# Mutational analysis of a nanobody designed against a GIY-YIG nuclease family protein

A lone glutamate among the basic side chains of a helical stretch distinguished the site studied here, on a GIY-YIG nuclease family protein from Roseivirga pacifica.

Target sequence: MFFVYVLVSKVDLSTYVGFTSDLEARLKRHNAGETKSLRSKIPLVIAYYEAYRTQEMAIAREQELKKNRSAKERLFNRIFPNGPFV

Starting nanobody (VHH): QVQLVESGGGLVQAGGSLRLSCAASGYTVSDRVHGWFRQAPGKEREGVAAMYGYGGYTLYADSVKGRFTISRDKGKNTVYLQMDSLKPEDTATYYCAAGDEDDPGPNYDQWGQGTQVTVSS

Structure prediction before any mutation:
């Protein structure tokens, strides 16, 4: 199985989309500072993941979430509550 | 000229409520990500709540989930932080920030001056 995941930073509430074959190992490496762009955002937690049978499917989904704002917003609206509009 | 101006801070007793306002000018609030951050004396600034662009989806720090609510008013071009059930540990300077979605992100590039919230026991 190949996973596409969303991280949230406990420091500034920013998000990150990635993919891996091993969620636990990948999160541990992120929190150990091995991803340069995320070092200032540690500690990180997994907020969401989805599983695919092939690496190609996971890569395509990761690219969609990184590159297509509408796709990201559709996912994020489902997994994070909307704020009330006043 | 892009500007963010916070208001609504003050002194409140534990268990009370406050609503912070962040008036935005120079852009439309629905086009950017907004965050509320706080910093207590001697501590690092931390994110409290964030609200993303068109979808308006929100994230909260675990310490404020269920007590704080971020929202916006497109007509007034203003972002709010409703703070209920306040605790002494919520005492801090609160900042509004704006940025663009990115991955990882957002990247906050505009900050307000801050407003003081003091919660007495």

All structures and binding effects were computed rather than measured, and may be mistaken. Residues were numbered sequentially along each chain, not by an antibody scheme. Each mutant of the binder was made from, and compared with, the best design up to that point, termed the working design.

## 1. Positions 54 and 59

With Tyr54 to Arg and Leu59 to Ile, both in CDR2, predicted binding went up. Tyr54 had only grazed target Glu73, whereas arginine formed a salt bridge with it, despite lying against the like-charged target Arg69. Isoleucine, branched nearer the backbone, added target Leu13 to the hydrophobic contacts with Val8 and Phe80. Either could have contributed, and both were carried forward.

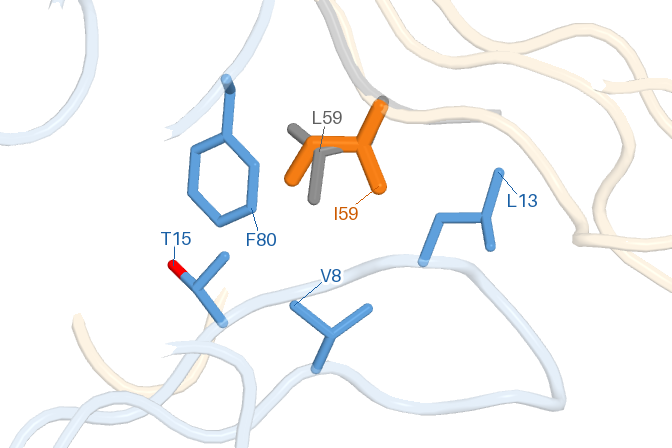
Leu59 to Ile beside target Val8, Leu13 and Phe80, with the old side chain gray, the new one orange and target residues blue. Throughout, dashed lines are the polar contacts of just the one model drawn; the text goes by what most predictions agree on, which may be fewer bonds.

## 2. Positions 54, 58, 59 and 100

Given Arg54 to Gly, Thr58 to Pro, Ile59 to Leu and Asp100 to Ser, binding was expected to be greatly diminished. The salt bridge to target Glu73 disappeared, and Leu59 held only target Phe80. Proline, lacking both an amide hydrogen and a hydroxyl, lost threonine's hydrogen bonds to target Pro81.

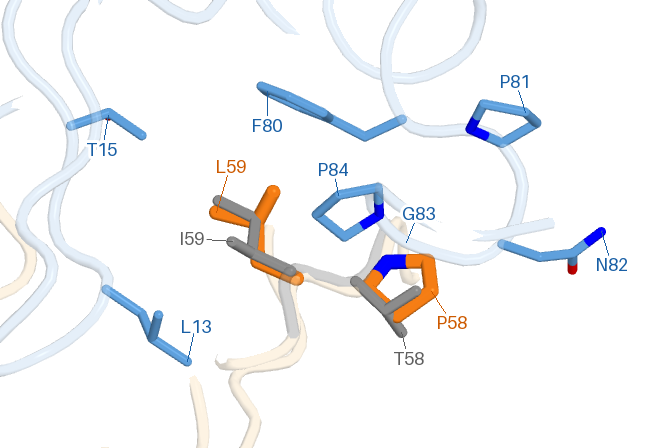
Ile59 to Leu and Thr58 to Pro, with target Leu13, Phe80, Pro81 and Asn82.

## 3. Positions 54 and 59

Carrying Arg54 to Asn and Ile59 to Val, the binder was predicted to underperform the working design. Neutral asparagine stayed against target Arg69 but gave up the salt bridge to Glu73. Valine reached the same partners as isoleucine, though perhaps less snugly.

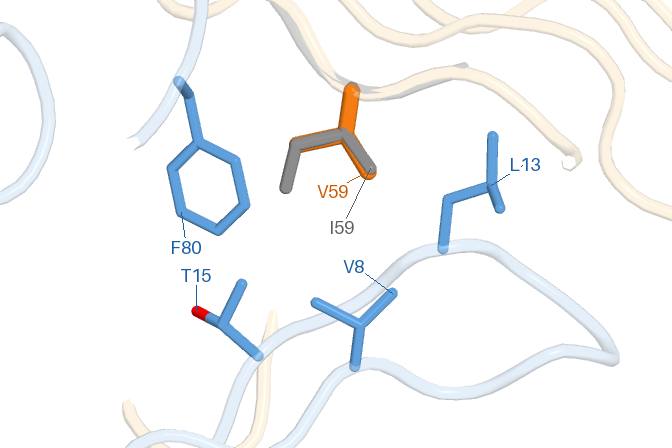
Ile59 to Val, with target Val8, Leu13 and Phe80.

## 4. Positions 56, 59, 103 and 105

After Gly56 to Ala, Ile59 to Gln, Asp103 to Tyr and Gly105 to Leu, modelled binding deteriorated sharply. The binder could not be placed reliably, so its new contacts were unknown. Previously, Asp103 in CDR3 had paired with target Lys66, and the backbones of Gly56 and Gly105 had bonded to target Gly83 and Thr15, respectively.

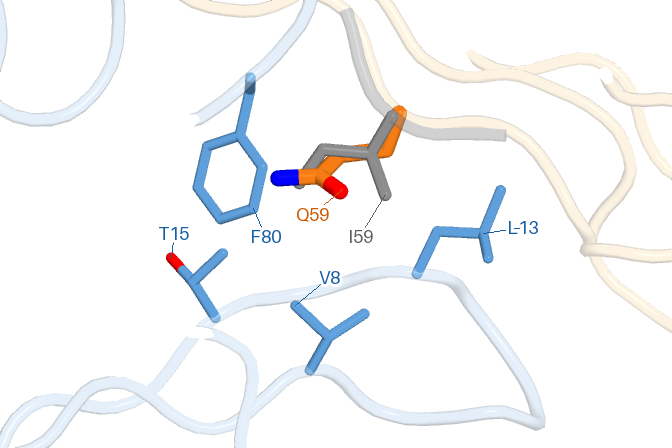
Ile59 to Gln, with target Val8, Leu13 and Phe80.

## 5. Positions 50, 54, 102 and 107

This mutant combined Ala50 to Tyr, Arg54 to Tyr, Asp102 to Val and Asn107 to Met; predicted binding was much diminished. The binder shifted, and neither tyrosine found a lasting partner. Position 50 left target Leu13, position 54 left target Arg69 and Glu73, and methionine lost asparagine's hydrogen bond to target Lys41.

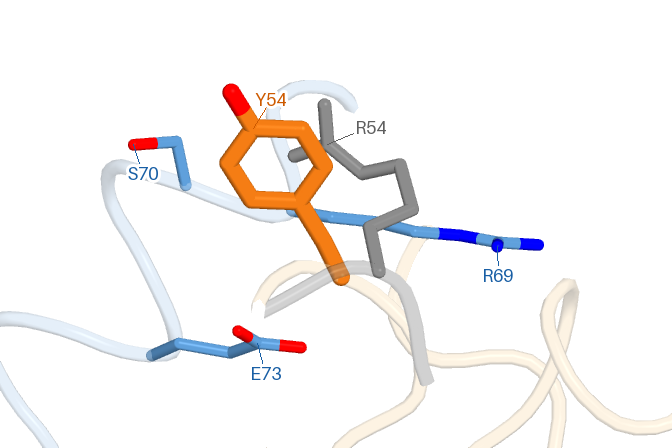
Arg54 to Tyr near target Arg69 and Glu73, with the old binder laid onto the new pose.

## 6. Positions 51, 52, 101 and 108

With Met51 to Gly, Tyr52 to Gln, Glu101 to Asp and Tyr108 to Trp, computed binding rose. In CDR3, the larger Trp108 rested on target Asp12 and hydrogen-bonded to its backbone, where tyrosine had scarcely reached. Asp101 kept a salt bridge to target Lys72 but lost that to Arg69, and position 51 released target Gly83. Elsewhere, binder Tyr57 gained a backbone hydrogen bond to target Asn77. The gains apparently outweighed the losses, and all four mutations entered the working design.

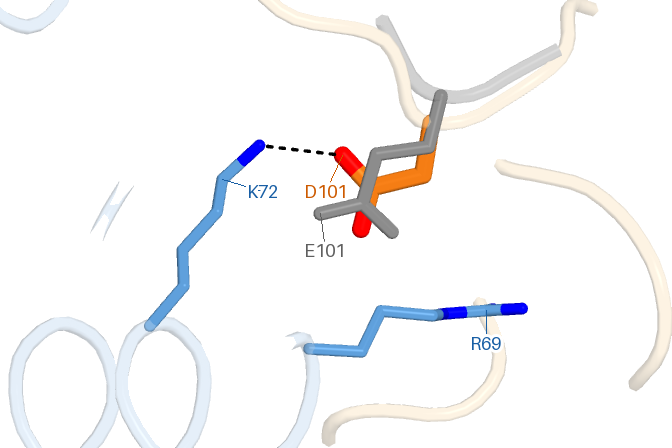
Glu101 to Asp, with target Arg69 and Lys72.

## 7. Positions 54, 56, 57 and 103

Given Arg54 to Phe, Gly56 to Ile, Tyr57 to Ser and Asp103 to Thr, weaker binding was expected. In a shifted pose, Ile56 lay against the target helix and Ser57 hydrogen-bonded to the backbone of the target's C-terminal tail. These gains seemingly failed to offset losses that included the salt bridges to target Glu73 and Lys66.

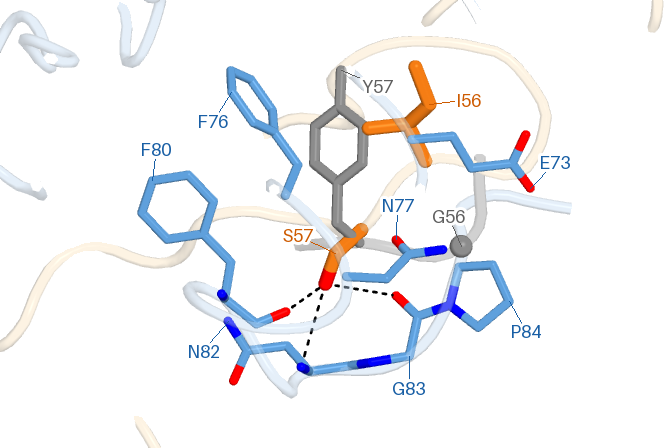
Tyr57 to Ser and Gly56 to Ile, with target Glu73, Phe76, Asn77 and Phe80.

## 8. Positions 51, 52, 59 and 106

With Gly51 to Met, Gln52 to Tyr, Ile59 to Leu and Pro106 to Ala included, the binder was predicted to fall far short of the working design. Met51 regained target Gly83, and Tyr52 bonded to the backbone of target Leu13. However, position 59 no longer touched that leucine and position 106 left target Ser14, suggesting a looser fit along the target strand.

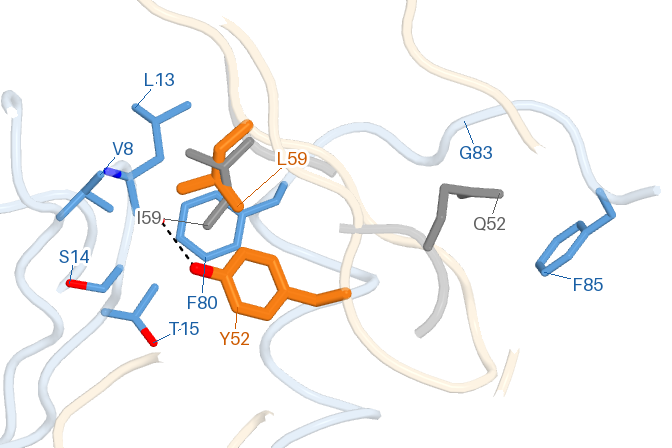
Ile59 to Leu and Gln52 to Tyr, with target Val8, Leu13, Ser14 and Phe80.

## 9. Positions 57 and 105

After Tyr57 to Phe and Gly105 to Glu, modelled binding deteriorated markedly. Phenylalanine preserved the aromatic contacts with target Phe76 and Phe80. Glutamate lost glycine's backbone hydrogen bond to target Thr15, making it the likelier cause, although binder Arg54 also parted from target Glu73.

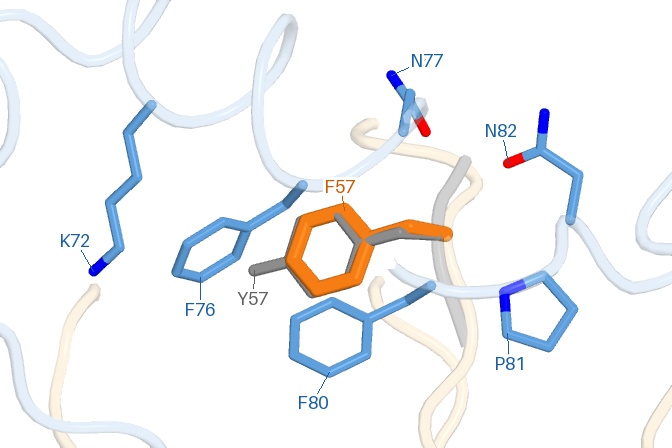
Tyr57 to Phe, with target Phe76, Asn77 and Phe80.

## 10. Positions 54 and 58

This mutant combined Arg54 to Lys and Thr58 to Glu; predicted binding was roughly preserved. Lysine only brushed target Glu73, while Glu58 kept the backbone bond to target Pro81 and met Asn82. Renewed CDR3 contacts with target Ser37 and Lys41 may have compensated for the missing salt bridge. Neither mutation was carried forward.

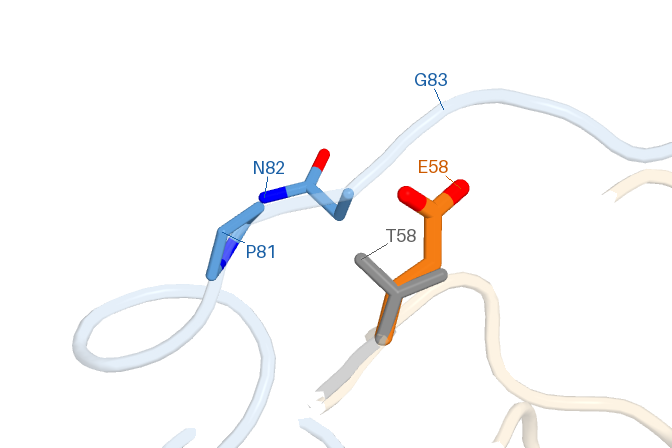
Thr58 to Glu, with target Pro81, Asn82 and Gly83.

## 11. Positions 55, 56, 104 and 106

With Gly55 to Lys, Gly56 to Leu, Pro104 to Thr and Pro106 to Ala, computed binding went down. Lys55 gained a salt bridge to target Glu73, but binder Arg54 lost its own. The CDR3 proline rings had lain against target Tyr16, Leu38 and Ser14, and their removal plausibly cost both packing and loop rigidity.

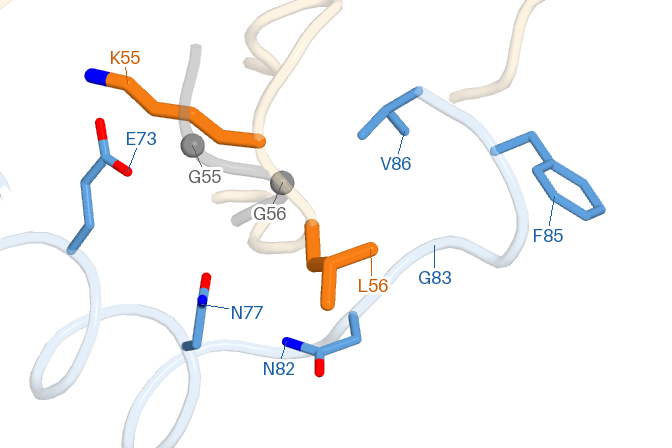
Gly56 to Leu and Gly55 to Lys, with target Glu73, Asn77 and Gly83.

## 12. Positions 50, 59, 103 and 105

Given Ala50 to Met, Ile59 to Val, Asp103 to Tyr and Gly105 to Asp, far weaker binding was expected. Positions 50 and 59 kept their partners, which pointed to CDR3. That loop lost its hydrogen bonds to the backbone of target Thr15 and Val17 and its salt bridge to Lys66. New contacts, including a salt bridge from Asp105 to target Lys41, were apparently poor substitutes.

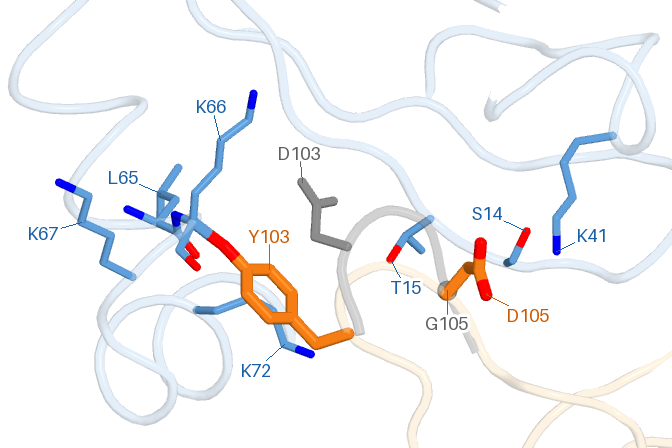
Asp103 to Tyr and Gly105 to Asp, with target Thr15, Lys41, Lys66 and Lys72.

## 13. Positions 32, 50, 58 and 100

Carrying Arg32 to Tyr, Ala50 to Met, Thr58 to Lys and Asp100 to Gly, the binder was predicted to outbind the working design. Threonine had bonded to target Pro81, whereas the long lysine hydrogen-bonded to target Asn82 and lay along the tail as far as Phe85. Binder Gly56 and framework residues Ile70 and Arg72 also gained contacts with that phenylalanine. Met50 kept alanine's contact with target Leu13, while positions 32 (CDR1) and 100 (CDR3) had no stable partner before or after. A fuller hold on the tail was a plausible explanation, though no mutation was isolated. All four were carried forward.

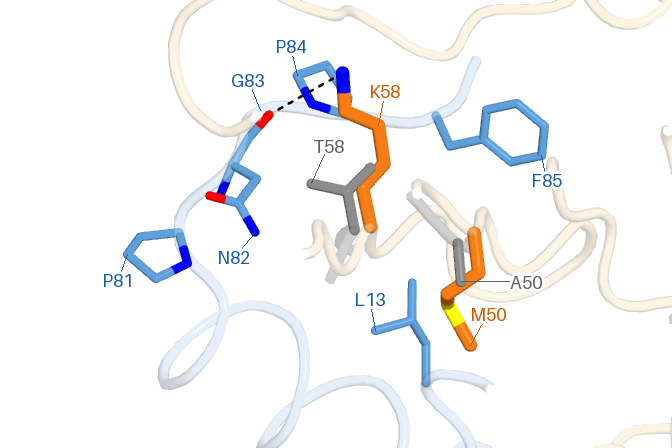
Thr58 to Lys and Ala50 to Met, with target Leu13 and Pro81 through Phe85.

## 14. Positions 53, 56, 57 and 104

After Gly53 to Glu, Gly56 to Pro, Tyr57 to Phe and Pro104 to Asn, modelled binding deteriorated severely. Pro56 lost glycine's backbone bond to target Phe85, perhaps because its ring constrained CDR2. Asn104 gave up the packing against target Tyr16, Ser37 and Leu38. Phe57 stayed engaged, and position 53 remained peripheral.

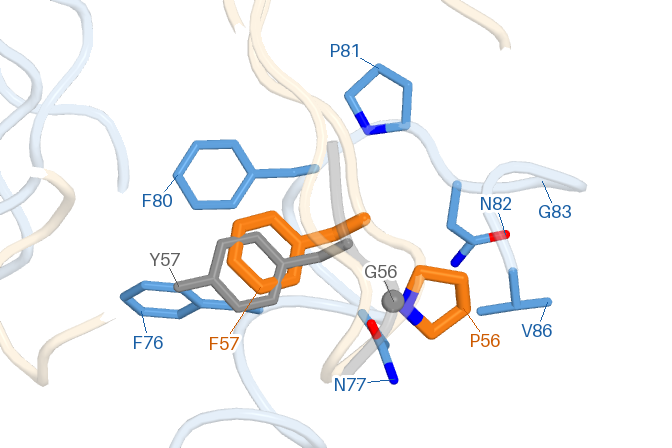
Tyr57 to Phe and Gly56 to Pro, with target Phe76, Asn77, Phe80 and Gly83.

## 15. Positions 54, 58, 105 and 108

This mutant combined Arg54 to His, Lys58 to Trp, Gly105 to Leu and Trp108 to Phe; predicted binding was greatly diminished. No dependable arrangement of the complex emerged, so the cause could not be traced. The replaced residues had made polar bonds to target Glu73, Asn82, Thr15 and Asp12, respectively.

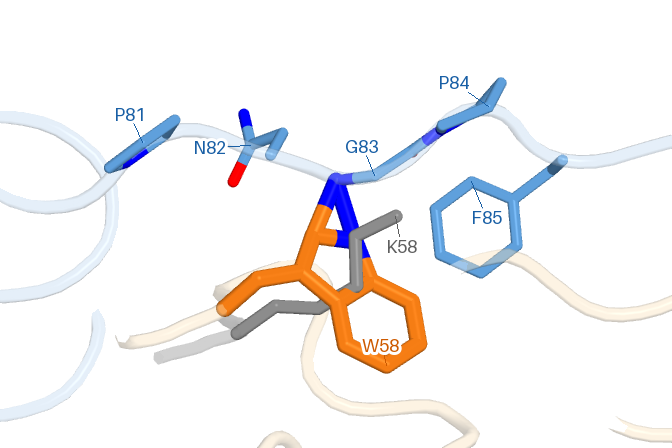
Lys58 to Trp, with target Pro81 through Phe85.

## 16. Positions 50, 54, 58 and 106

With Met50 to Ala, Arg54 to Ser, Lys58 to Thr and Pro106 to Ala, computed binding fell steeply. Thr58 returned to target Pro81 without lysine's extended packing along the tail. Ser54 offered target Glu73 a hydrogen bond in place of a salt bridge, and Ala106 left target Ser14. Position 50 still touched target Leu13.

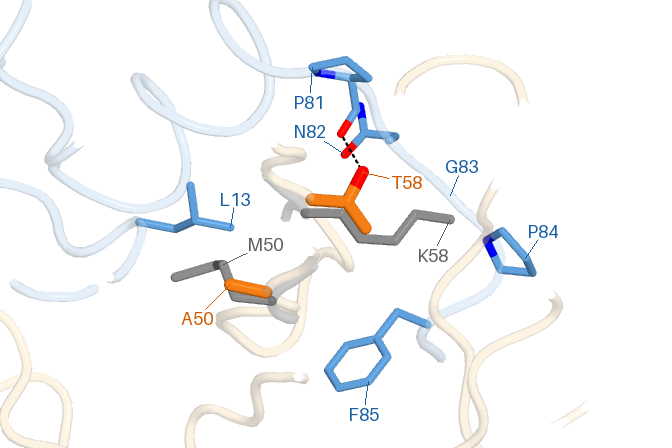
Lys58 to Thr and Met50 to Ala, with target Leu13 and Pro81 through Phe85.

## 17. Positions 52 and 59

Given Gln52 to Tyr and Ile59 to Leu, much weaker binding was expected. The contacts explained this poorly: Tyr52 gained hydrogen bonds to target Arg69 and Glu73, and Leu59 added target Val8 to Leu13 and Phe80. The visible losses lay elsewhere, in the packing of binder Arg54 against target Glu73 and of binder Val79 against target Phe85.

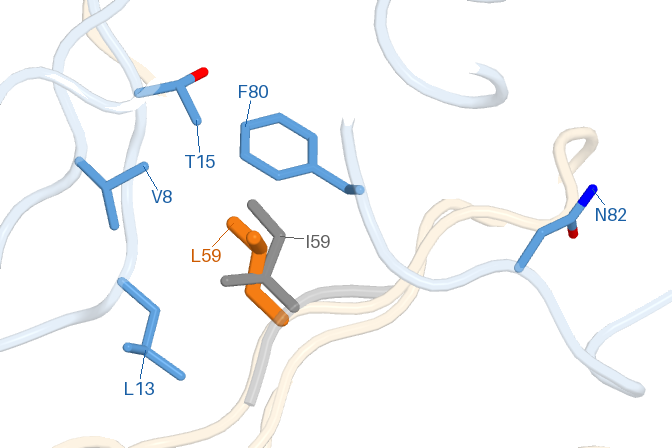
Ile59 to Leu, with target Val8, Leu13 and Phe80.

## 18. Positions 53, 56, 57 and 102

With Gly53 to Trp, Gly56 to Leu, Tyr57 to Trp and Asp102 to Ser included, the binder was predicted to trail the working design. Trp57 retained target Phe76, while positions 53 and 102 made little contact. Leu56 lost the backbone bond to target Phe85, and binder Lys58 slipped from target Pro84, suggesting that the added bulk disturbed the hold on the tail.

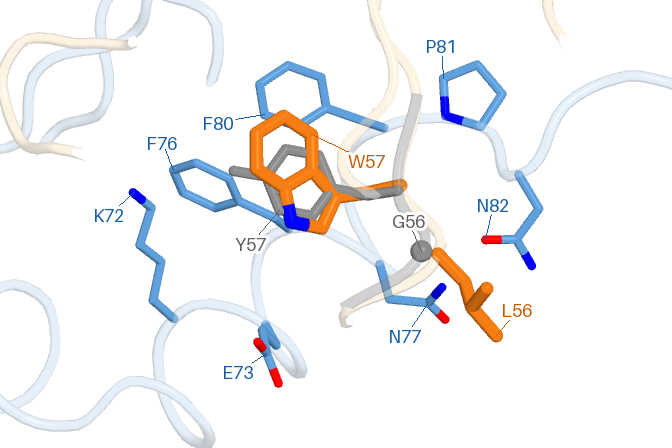
Tyr57 to Trp and Gly56 to Leu, with target Phe76, Asn77 and Phe80.

## The final design and the preferences of the target

Mutant 13 was the best design overall, with a confidently modelled interface and far better predicted binding than the start. It combined the mutations introduced in mutants 1, 6 and 13.

Final sequence: QVQLVESGGGLVQAGGSLRLSCAASGYTVSDYVHGWFRQAPGKEREGVAMGQGRGGYKIYADSVKGRFTISRDKGKNTVYLQMDSLKPEDTATYYCAAGGDDDPGPNWDQWGQGTQVTVSS

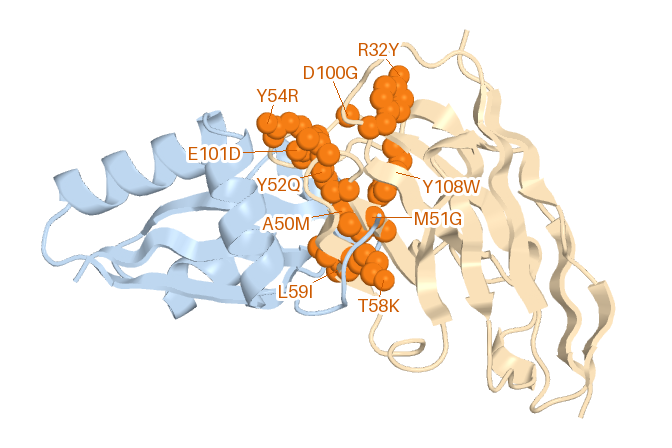
The final complex, with the target pale blue, the binder pale orange and side chains that differ from the start as orange spheres.

Because mutations always came in groups, preferences at single positions remained inferences. In CDR2, the predictions favored isoleucine at 59 against target Leu13 and Phe80, tyrosine at 57 against target Phe76, and a long lysine at 58 along the tail, whose Phe85 also rested on the binder's framework. Arginine at 54 suited target Glu73, although one lysine-bearing mutant held level without that salt bridge.

In CDR3, they favored an acidic Asp103 facing target Lys66, prolines at 104 and 106 against target Tyr16 and Ser14, Gly105 bonded to the backbone of target Thr15, and a large aromatic Trp108 on target Asp12.

The predictions argued against adding a side chain at binder position 56 or 105, replacing Asp103 or the CDR3 prolines, and exchanging Ile59 even for leucine or valine. Every mutant with such a change was predicted to bind more weakly, often despite new contacts. The favored binder kept its close backbone pairing with the target's strand while extending its packing along the tail.